A phenylalanine on a loop between helices is the most distinctive feature of this binding site, with side chains from both the framework and the CDRs of the starting nanobody gathered around it. It belongs to the target, a bacterial putative zinc ribbon domain-containing protein.

Target sequence: MEKTYKNCQSCGMPLNKDKNGGGTNADGTKSRMFCSKCFENGNFTLPDITVDEMKELVKGKLKEFGFPGFLAGFFTKGIPKLERWKNN

Starting nanobody: QVQLVESGGGLVQAGGSLRLSCAASGFTVSDVPMNWFRRAPGKEREFVAAIPGGSDATFYTDSVQGRFTISRDHAKNTVSLQMNSLRPEDTAVYYCAALDWEDFDLVLYWGQGTRVTVSA

Predicted starting complex, target first:
Amino acid sequence: MEKTYKNCQSCGMPLNKDKNGGGTNADGTKSRMFCSKCFENGNFTLPDITVDEMKELVKGKLKEFGFPGFLAGFFTKGIPKLERWKNN
Amino acid sequence: QVQLVESGGGLVQAGGSLRLSCAASGFTVSDVPMNWFRRAPGKEREFVAAIPGGSDATFYTDSVQGRFTISRDHAKNTVSLQMNSLRPEDTAVYYCAALDWEDFDLVLYWGQGTRVTVSA
């Protein structure tokens, strides 16, 4: 059986919060691993982004909300552990 | 529907204490980072304190470190901010905030705020 994921394995968003029901596989079915912002038609929407760049995008959003940098870092420390990034 | 309702604000003299409370509905306070921010008159909103979901870790802005304590009560689904040794510069509207997701975007949900006035 395939694993069930609670969070997008690219950006970390909870998959149950994706109003589109997940990203789309190449066959048009919904992804069980990736959110609709990260994954379309079986491909990542930002295929060349590094894990460090992904962390900085999320940190940037948090800093816009007013969180200090050390806390933004704490909130994003789990991104490298997501399946997309584990062996890269 | 996500809802955050703050209470416990008021007028207090410098050196005094207040305890703010934030009642949450539509989600569990232990599952997401819970935060307090404040907006002083004529100033931008600033971070005060955070307690991340699934963790006992707490974080504070420098100016309140050692004086304020954030905590949560799982049974009541509330988050509190104990504010001790209050100073006039702590005067602000205090907002409870939850960091979560909506659609594919990271979202910060806000309460209505509760006013704290610290007189000299």

Numbering is sequential along each chain and follows no antibody scheme. Every structure and change in binding described here is a computed prediction, not a measurement.

That phenylalanine, Phe67, lies in a hydrophobic patch with the target's Leu62, Phe65, Phe70, Leu71, Phe74 and Phe75. The binder covers the patch mostly with phenylalanines, prolines and leucines, while its CDR3 also reaches a more charged region around the target's Met13, Lys17 and Lys37. Each variant mutates the running best, initially the starting nanobody.

## Variant 1: positions 52, 104 and 107

Pro52→Phe + Phe104→Trp + Val107→Tyr enlarges three binder side chains. Pro52 in CDR2 rests on the target's Phe74 and Phe75; in CDR3, Phe104 lies against target Met13 and Lys37, and Val107 grazes target Phe65. The combination probably impairs binding and is dropped. The variant cannot be placed reliably on the target, so no contact explains the loss.

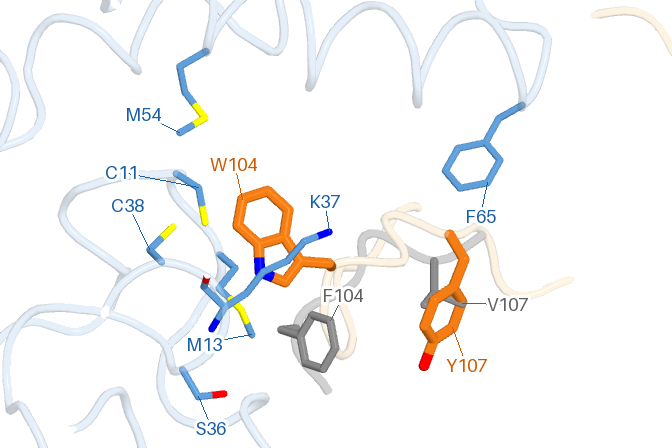
Phe104→Trp + Val107→Tyr laid onto the earlier pose, with old side chains gray, new ones orange, and target residues, including Met13, Lys37 and Phe65, blue. Dashes in these pictures mark polar contacts in a single prediction; the text follows the consensus of the predictions, so the two can differ.

## Variant 2: position 35

Asn35→Met replaces a short polar CDR1 side chain that touches the target's Phe67. This variant is predicted to be a weaker binder than the running best. Its pose is uncertain, but methionine may be too long for the space, however suitable it seems beside an aromatic ring.

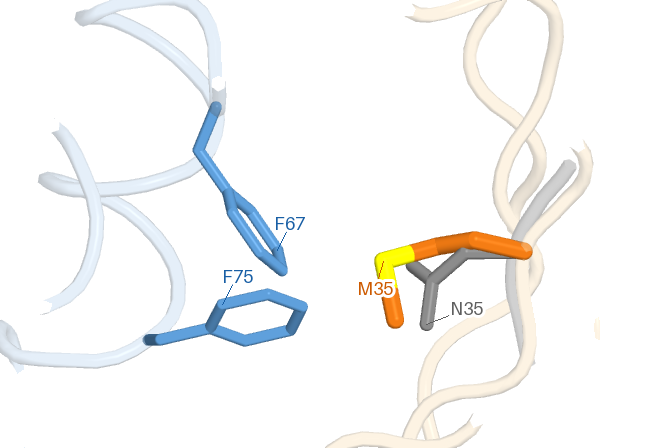
Asn35→Met beside target Phe67 and Phe75.

## Variant 3: position 33

The mutation Pro33→Leu is made in CDR1, where proline sits against the target's Phe75. The predicted outcome for binding is essentially no change, and proline stays. Leucine touches both Phe75 and Phe67 on the target, but binder Pro52 loses contact with Phe75, and framework Arg45 loses its hydrogen bond to the backbone of target Phe65. The gain and losses may cancel.

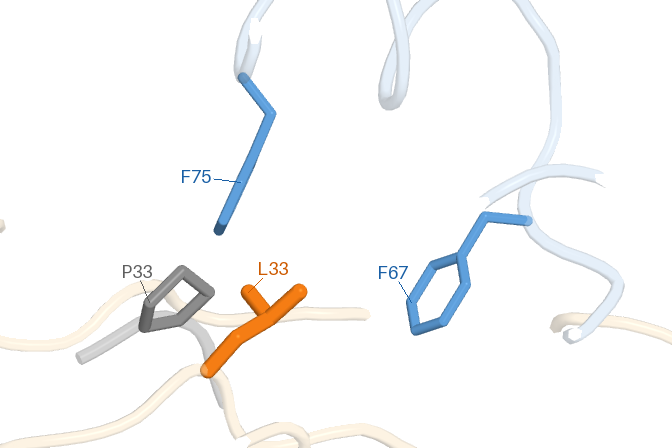
Pro33→Leu with target Phe67 and Phe75.

## Variant 4: positions 52, 101 and 104

In Pro52→Tyr + Trp101→Leu + Phe104→Gln, the outgoing CDR3 tryptophan covers the target's Met13, Pro14 and Lys17. The proline meets target Phe74 and Phe75, and the phenylalanine meets target Met13 and Lys37. Against the running best, these mutations are predicted to leave a poorer binder. No dependable pose emerges, and their individual effects cannot be separated.

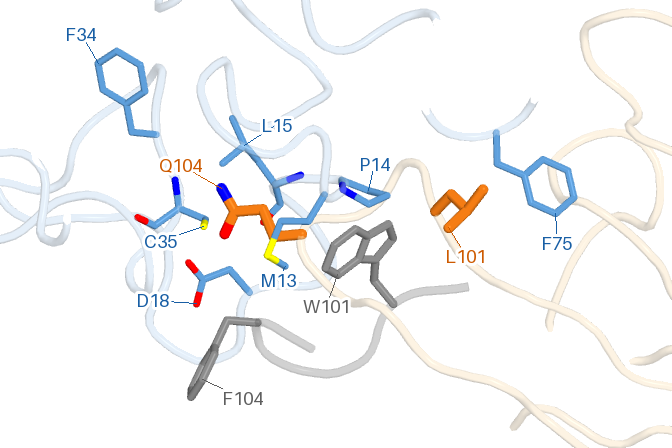
Trp101→Leu + Phe104→Gln laid onto the earlier pose, near target Met13, Pro14 and Asp18.

## Variant 5: positions 33, 101 and 105

Pro33→Met + Trp101→Met + Asp105→Tyr replaces the proline on target Phe75, the tryptophan over target Met13, Pro14 and Lys17, and a CDR3 aspartate salt-bridged to target Lys61. Next to the running best, this variant is modelled to bind worse. Its placement is unresolved; losing the ring or the charge could matter, but neither is tested alone here.

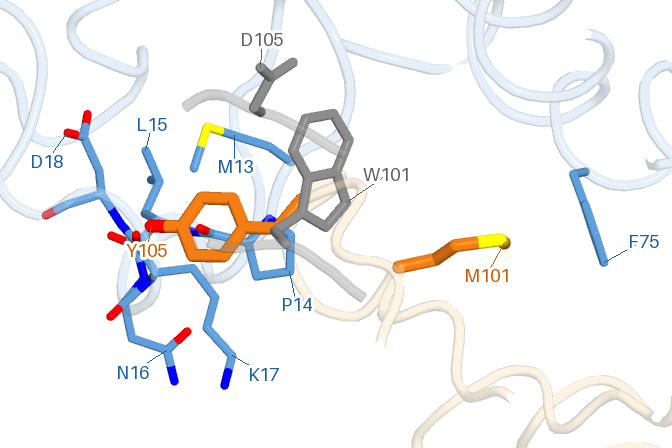
Trp101→Met + Asp105→Tyr laid onto the earlier pose, near target Met13, Pro14 and Lys17.

## Variant 6: position 104

Phe104→Val swaps the ring lying against the target's Met13 and Lys37 for a small branched side chain. Introducing it is predicted to raise binding greatly, and this becomes the running best.

Valine keeps both contacts and adds target Asp18. Its neighbours benefit too: binder Asp103 gains a hydrogen bond to the backbone of target Lys19, and binder Asp105 forms a salt bridge with target Lys37. Removing bulk probably lets this stretch of CDR3 settle closer, which shows why it pays to look beyond the mutated residue.

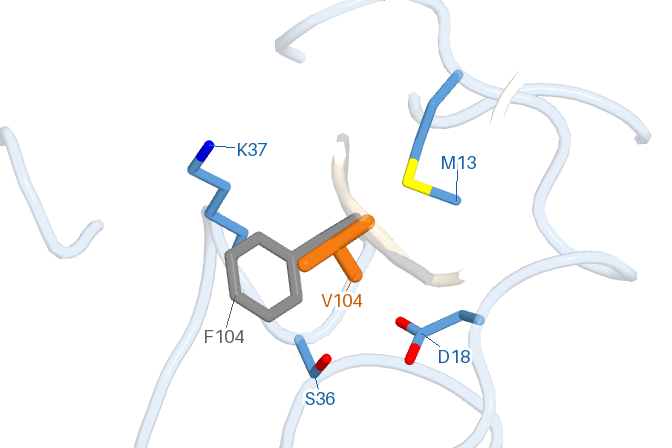
Phe104→Val among target Met13, Asp18, Ser36 and Lys37.

## Variant 7: positions 33, 59 and 99

Pro33→Tyr + Phe59→Val + Leu99→Tyr alters all three CDRs over the hydrophobic patch. Pro33 touches target Phe75, Phe59 covers target Phe70, Leu71 and Phe74, and Leu99 nestles among target Leu62, Phe65, Phe67 and Phe75. The set probably impairs binding severely and is discarded. With no trustworthy pose, crowding at 99 and lost coverage at 59 are only possibilities.

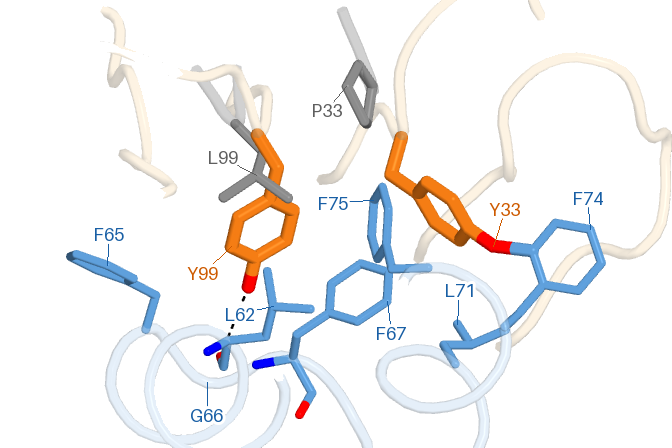
Pro33→Tyr + Leu99→Tyr with target residues including Leu62, Phe65, Phe67 and Phe75.

## Variant 8: position 103

Asp103→Thr removes a CDR3 carboxylate that sits near the like-charged target Asp18. The aspartate also leans on target Lys19 and hydrogen-bonds to its backbone. The variant is computed to be a weaker binder than the running best. Threonine only brushes the target's Met13 and Lys17 to Asn20, and the hydrogen bond is gone. The hold on Lys19 seems to be worth more than relief from repulsion.

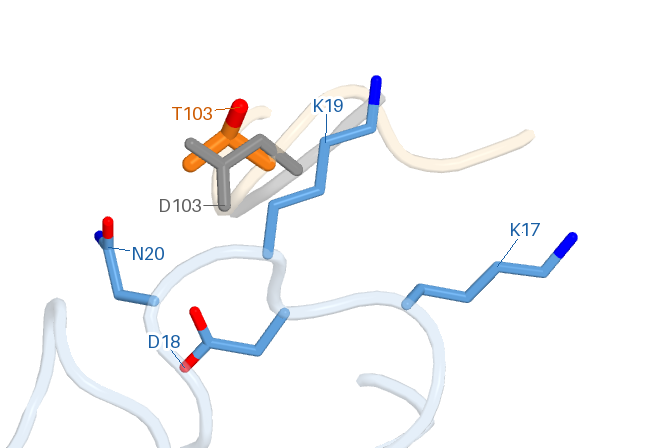
Asp103→Thr beside target Lys17, Asp18, Lys19 and Asn20.

## Variant 9: position 101

The mutation Trp101→Tyr changes the ring resting on the target's Met13, Pro14 and Lys17. The predicted outcome for binding is an improvement, so Tyr101 joins Val104 in the running best. Tyrosine touches the same residues, so the contacts do not explain the gain. Perhaps the smaller ring fits more comfortably while still offering a flat face.

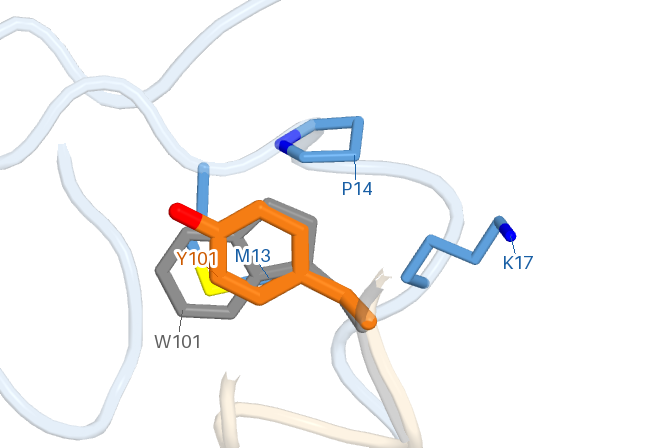
Trp101→Tyr against target Met13, Pro14 and Lys17.

## Variant 10: position 104

Val104→Asp puts a charge where valine touches the target's Met13, Asp18 and Lys37. Against the running best, it is predicted to leave a far poorer binder.

Aspartate hydrogen-bonds to target Ser36 and makes a backbone hydrogen bond with Lys37, but it gives up Met13 and sits near the negative Asp18. Binder Asp103 and Arg45 also lose their hydrogen bonds to the target backbone. Repulsion and these losses probably outweigh the new bonds.

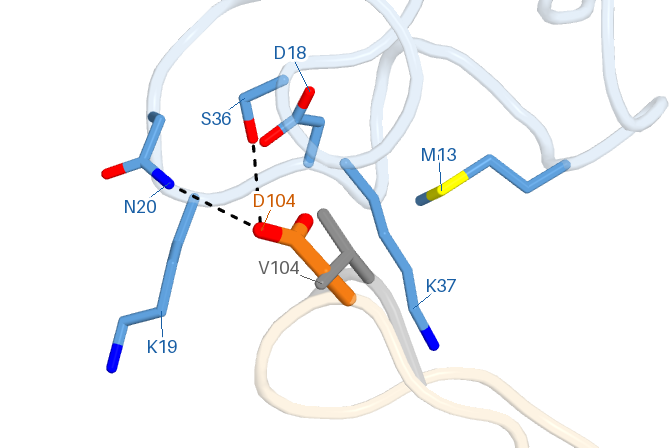
Val104→Asp with target residues including Met13, Asp18, Ser36 and Lys37.

## Variant 11: position 101

Tyr101→Thr trades the ring on the target's Met13, Pro14 and Lys17 for a short side chain that also carries a hydroxyl. Next to the running best, the variant is expected to bind much worse. There is no reliable pose to inspect, but a hydroxyl apparently cannot stand in for the ring.

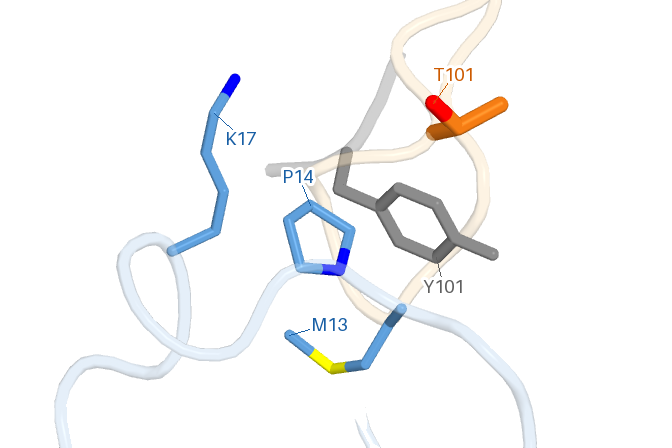
Tyr101→Thr laid onto the earlier pose, with target Met13, Pro14 and Lys17.

## Variant 12: position 103

Asp103→His puts an imidazole in place of the aspartate that lies near target Asp18 and bonds to the backbone of target Lys19. Introducing it is predicted to lower binding sharply, so aspartate stays. The new contacts are unresolved. Together with the threonine result, this suggests that aspartate's particular shape and hydrogen bonding matter here.

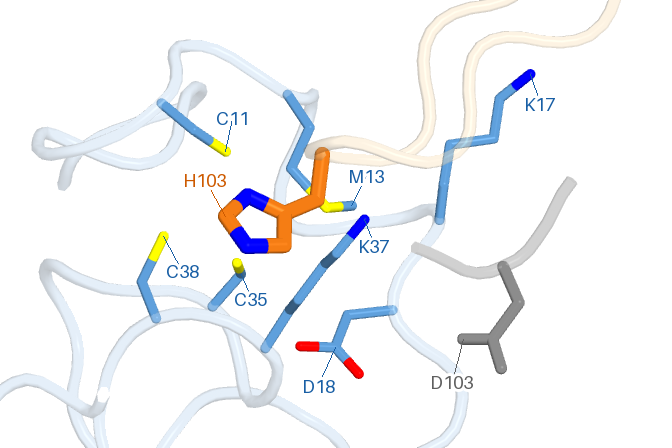
Asp103→His laid onto the earlier pose, near target Met13, Lys17, Asp18 and Lys37.

## Variant 13: positions 101, 106 and 108

Tyr101→Pro + Leu106→Lys + Leu108→Ile falls entirely within CDR3. Tyr101 covers target Met13, Pro14 and Lys17, Leu106 meets target Leu62 and Phe65, and Leu108 meets target Phe65 and Phe67. The combination probably impairs binding greatly and is not kept. No convincing complex is found. Losing the ring, constraining the backbone or bringing charge to a hydrophobic surface could each contribute.

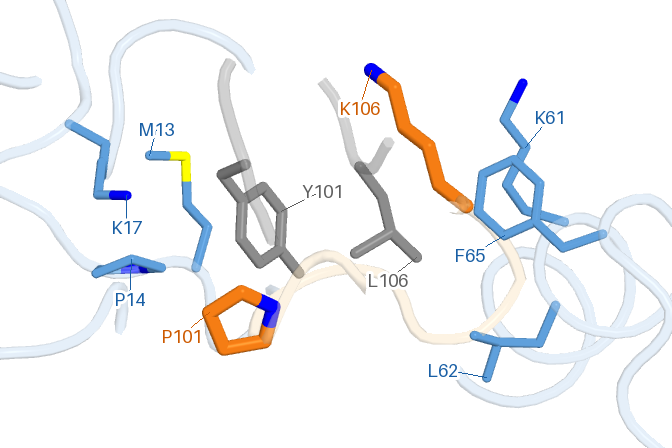
Tyr101→Pro + Leu106→Lys laid onto the earlier pose, near target Met13, Pro14, Leu62 and Phe65.

## Variant 14: position 101

Tyr101→Ile offers an aliphatic side chain to the target's Met13, Pro14 and Lys17, where the tyrosine ring lies. This variant is predicted to be a much weaker binder than the running best. Its pose is uncertain, but with threonine also faring badly, the position seems to need a broad aromatic face more than hydrophobicity alone.

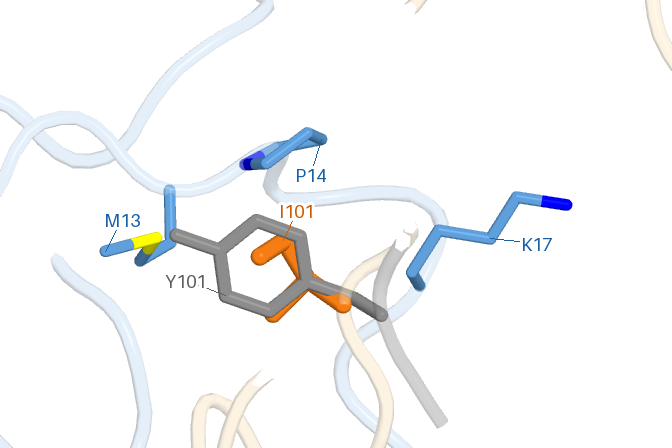
Tyr101→Ile with target Met13, Pro14 and Lys17.

## Variant 15: positions 52, 102 and 105

The binder receives Pro52→Asn + Glu102→Asp + Asp105→Glu. Pro52 rests on target Phe74 and Phe75, Glu102 in CDR3 has no consistent partner, and Asp105 pairs with target Lys37. The computed outcome for binding is an improvement, and all three mutations enter the running best.

Asp102 forms a salt bridge with target Lys19, Glu105 preserves the one with Lys37, and Asn52 retains only the Phe74 contact. The added charge pair is a plausible cause, though no variant isolates it.

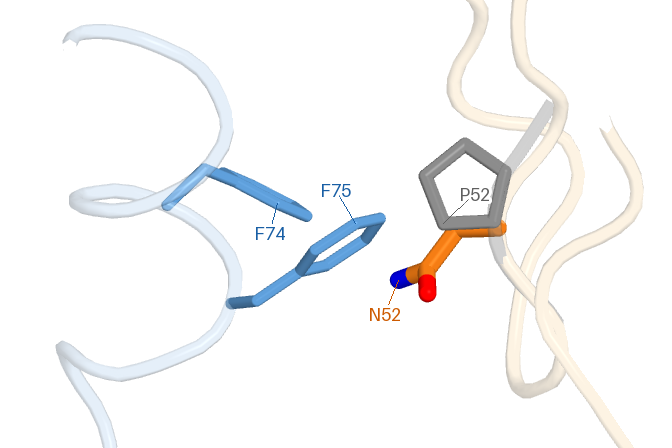
Pro52→Asn beside target Phe74 and Phe75.

## Variant 16: positions 52, 99 and 101

Asn52→Trp + Leu99→Trp + Tyr101→Val replaces the asparagine on target Phe74, the leucine among target Leu62, Phe65, Phe67 and Phe75, and the tyrosine on target Met13, Pro14 and Lys17. Against the running best, the set is predicted to leave a far poorer binder. It has no dependable pose. Losing the ring at 101 might be enough, so the tryptophans cannot be judged separately.

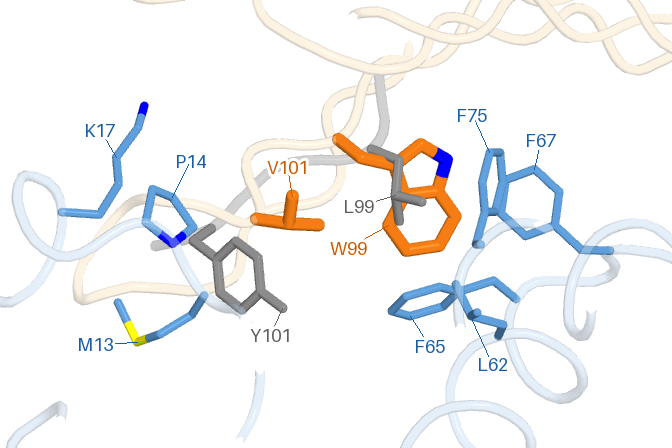
Leu99→Trp + Tyr101→Val laid onto the earlier pose, near target Met13, Pro14, Phe65 and Phe67.

## Variant 17: position 106

Leu106→Pro changes the CDR3 leucine lying against the target's Leu62 and Phe65. Next to the running best, this variant is modelled to bind far worse, and leucine stays. The new contacts cannot be established, but proline has less reach and no backbone NH, so it may both uncover the patch and distort the loop.

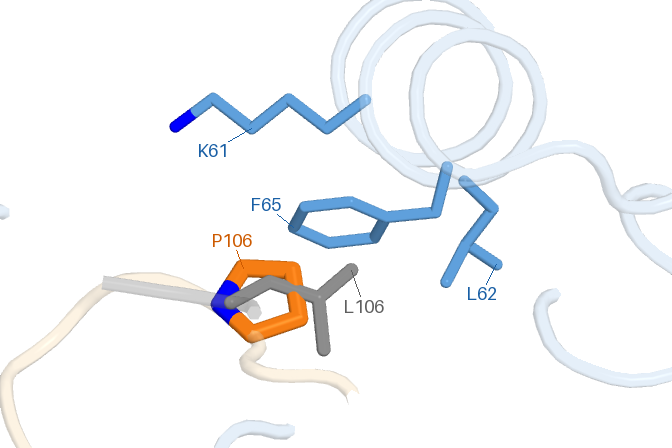
Leu106→Pro with target Lys61, Leu62 and Phe65.

## What this target asks of a binder

The overall best is variant 15, which carries Pro52→Asn + Trp101→Tyr + Glu102→Asp + Phe104→Val + Asp105→Glu and is predicted to bind far better than the starting nanobody.

Final sequence: QVQLVESGGGLVQAGGSLRLSCAASGFTVSDVPMNWFRRAPGKEREFVAAINGGSDATFYTDSVQGRFTISRDHAKNTVSLQMNSLRPEDTAVYYCAALDYDDVELVLYWGQGTRVTVSA

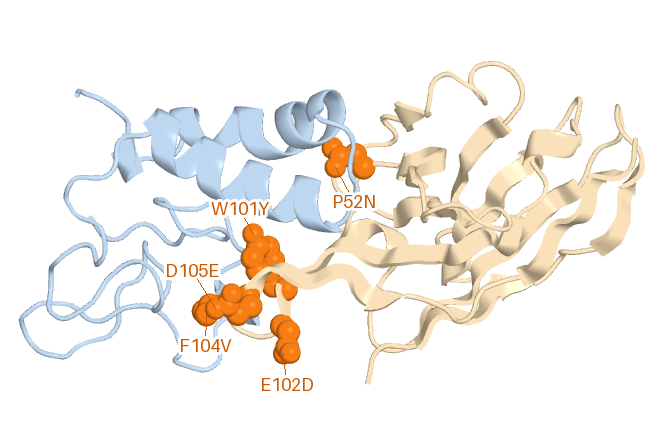
The final complex, with the target pale blue, the binder pale orange and the side chains that differ from the start as orange spheres.

The predictions favor keeping a largely hydrophobic cover over the target's Phe67 patch, supplied by binder Phe37 and Phe47 in the framework and Pro33, Phe59, Leu99, Leu106 and Leu108 in the CDRs, alongside the small polar Asn35 and Asn52. Much of this rests on modelled contacts, since few of these positions are varied alone.

The evidence is clearest where CDR3 meets the region around target Met13. There the predictions favor an aromatic at binder position 101, with tyrosine ahead of tryptophan, a hydrogen-bonding aspartate at 103, and a small nonpolar residue such as valine at 104. Acidic residues at 100, 102 and 105 pair with the target's Lys17, Lys19 and Lys37, respectively.

They argue against methionine at 35, losing the ring at 101, threonine or histidine at 103, bulk or negative charge at 104, and proline at 106. Large aromatics at 52 and 99 also deserve caution, although they appear only in company with other mutations.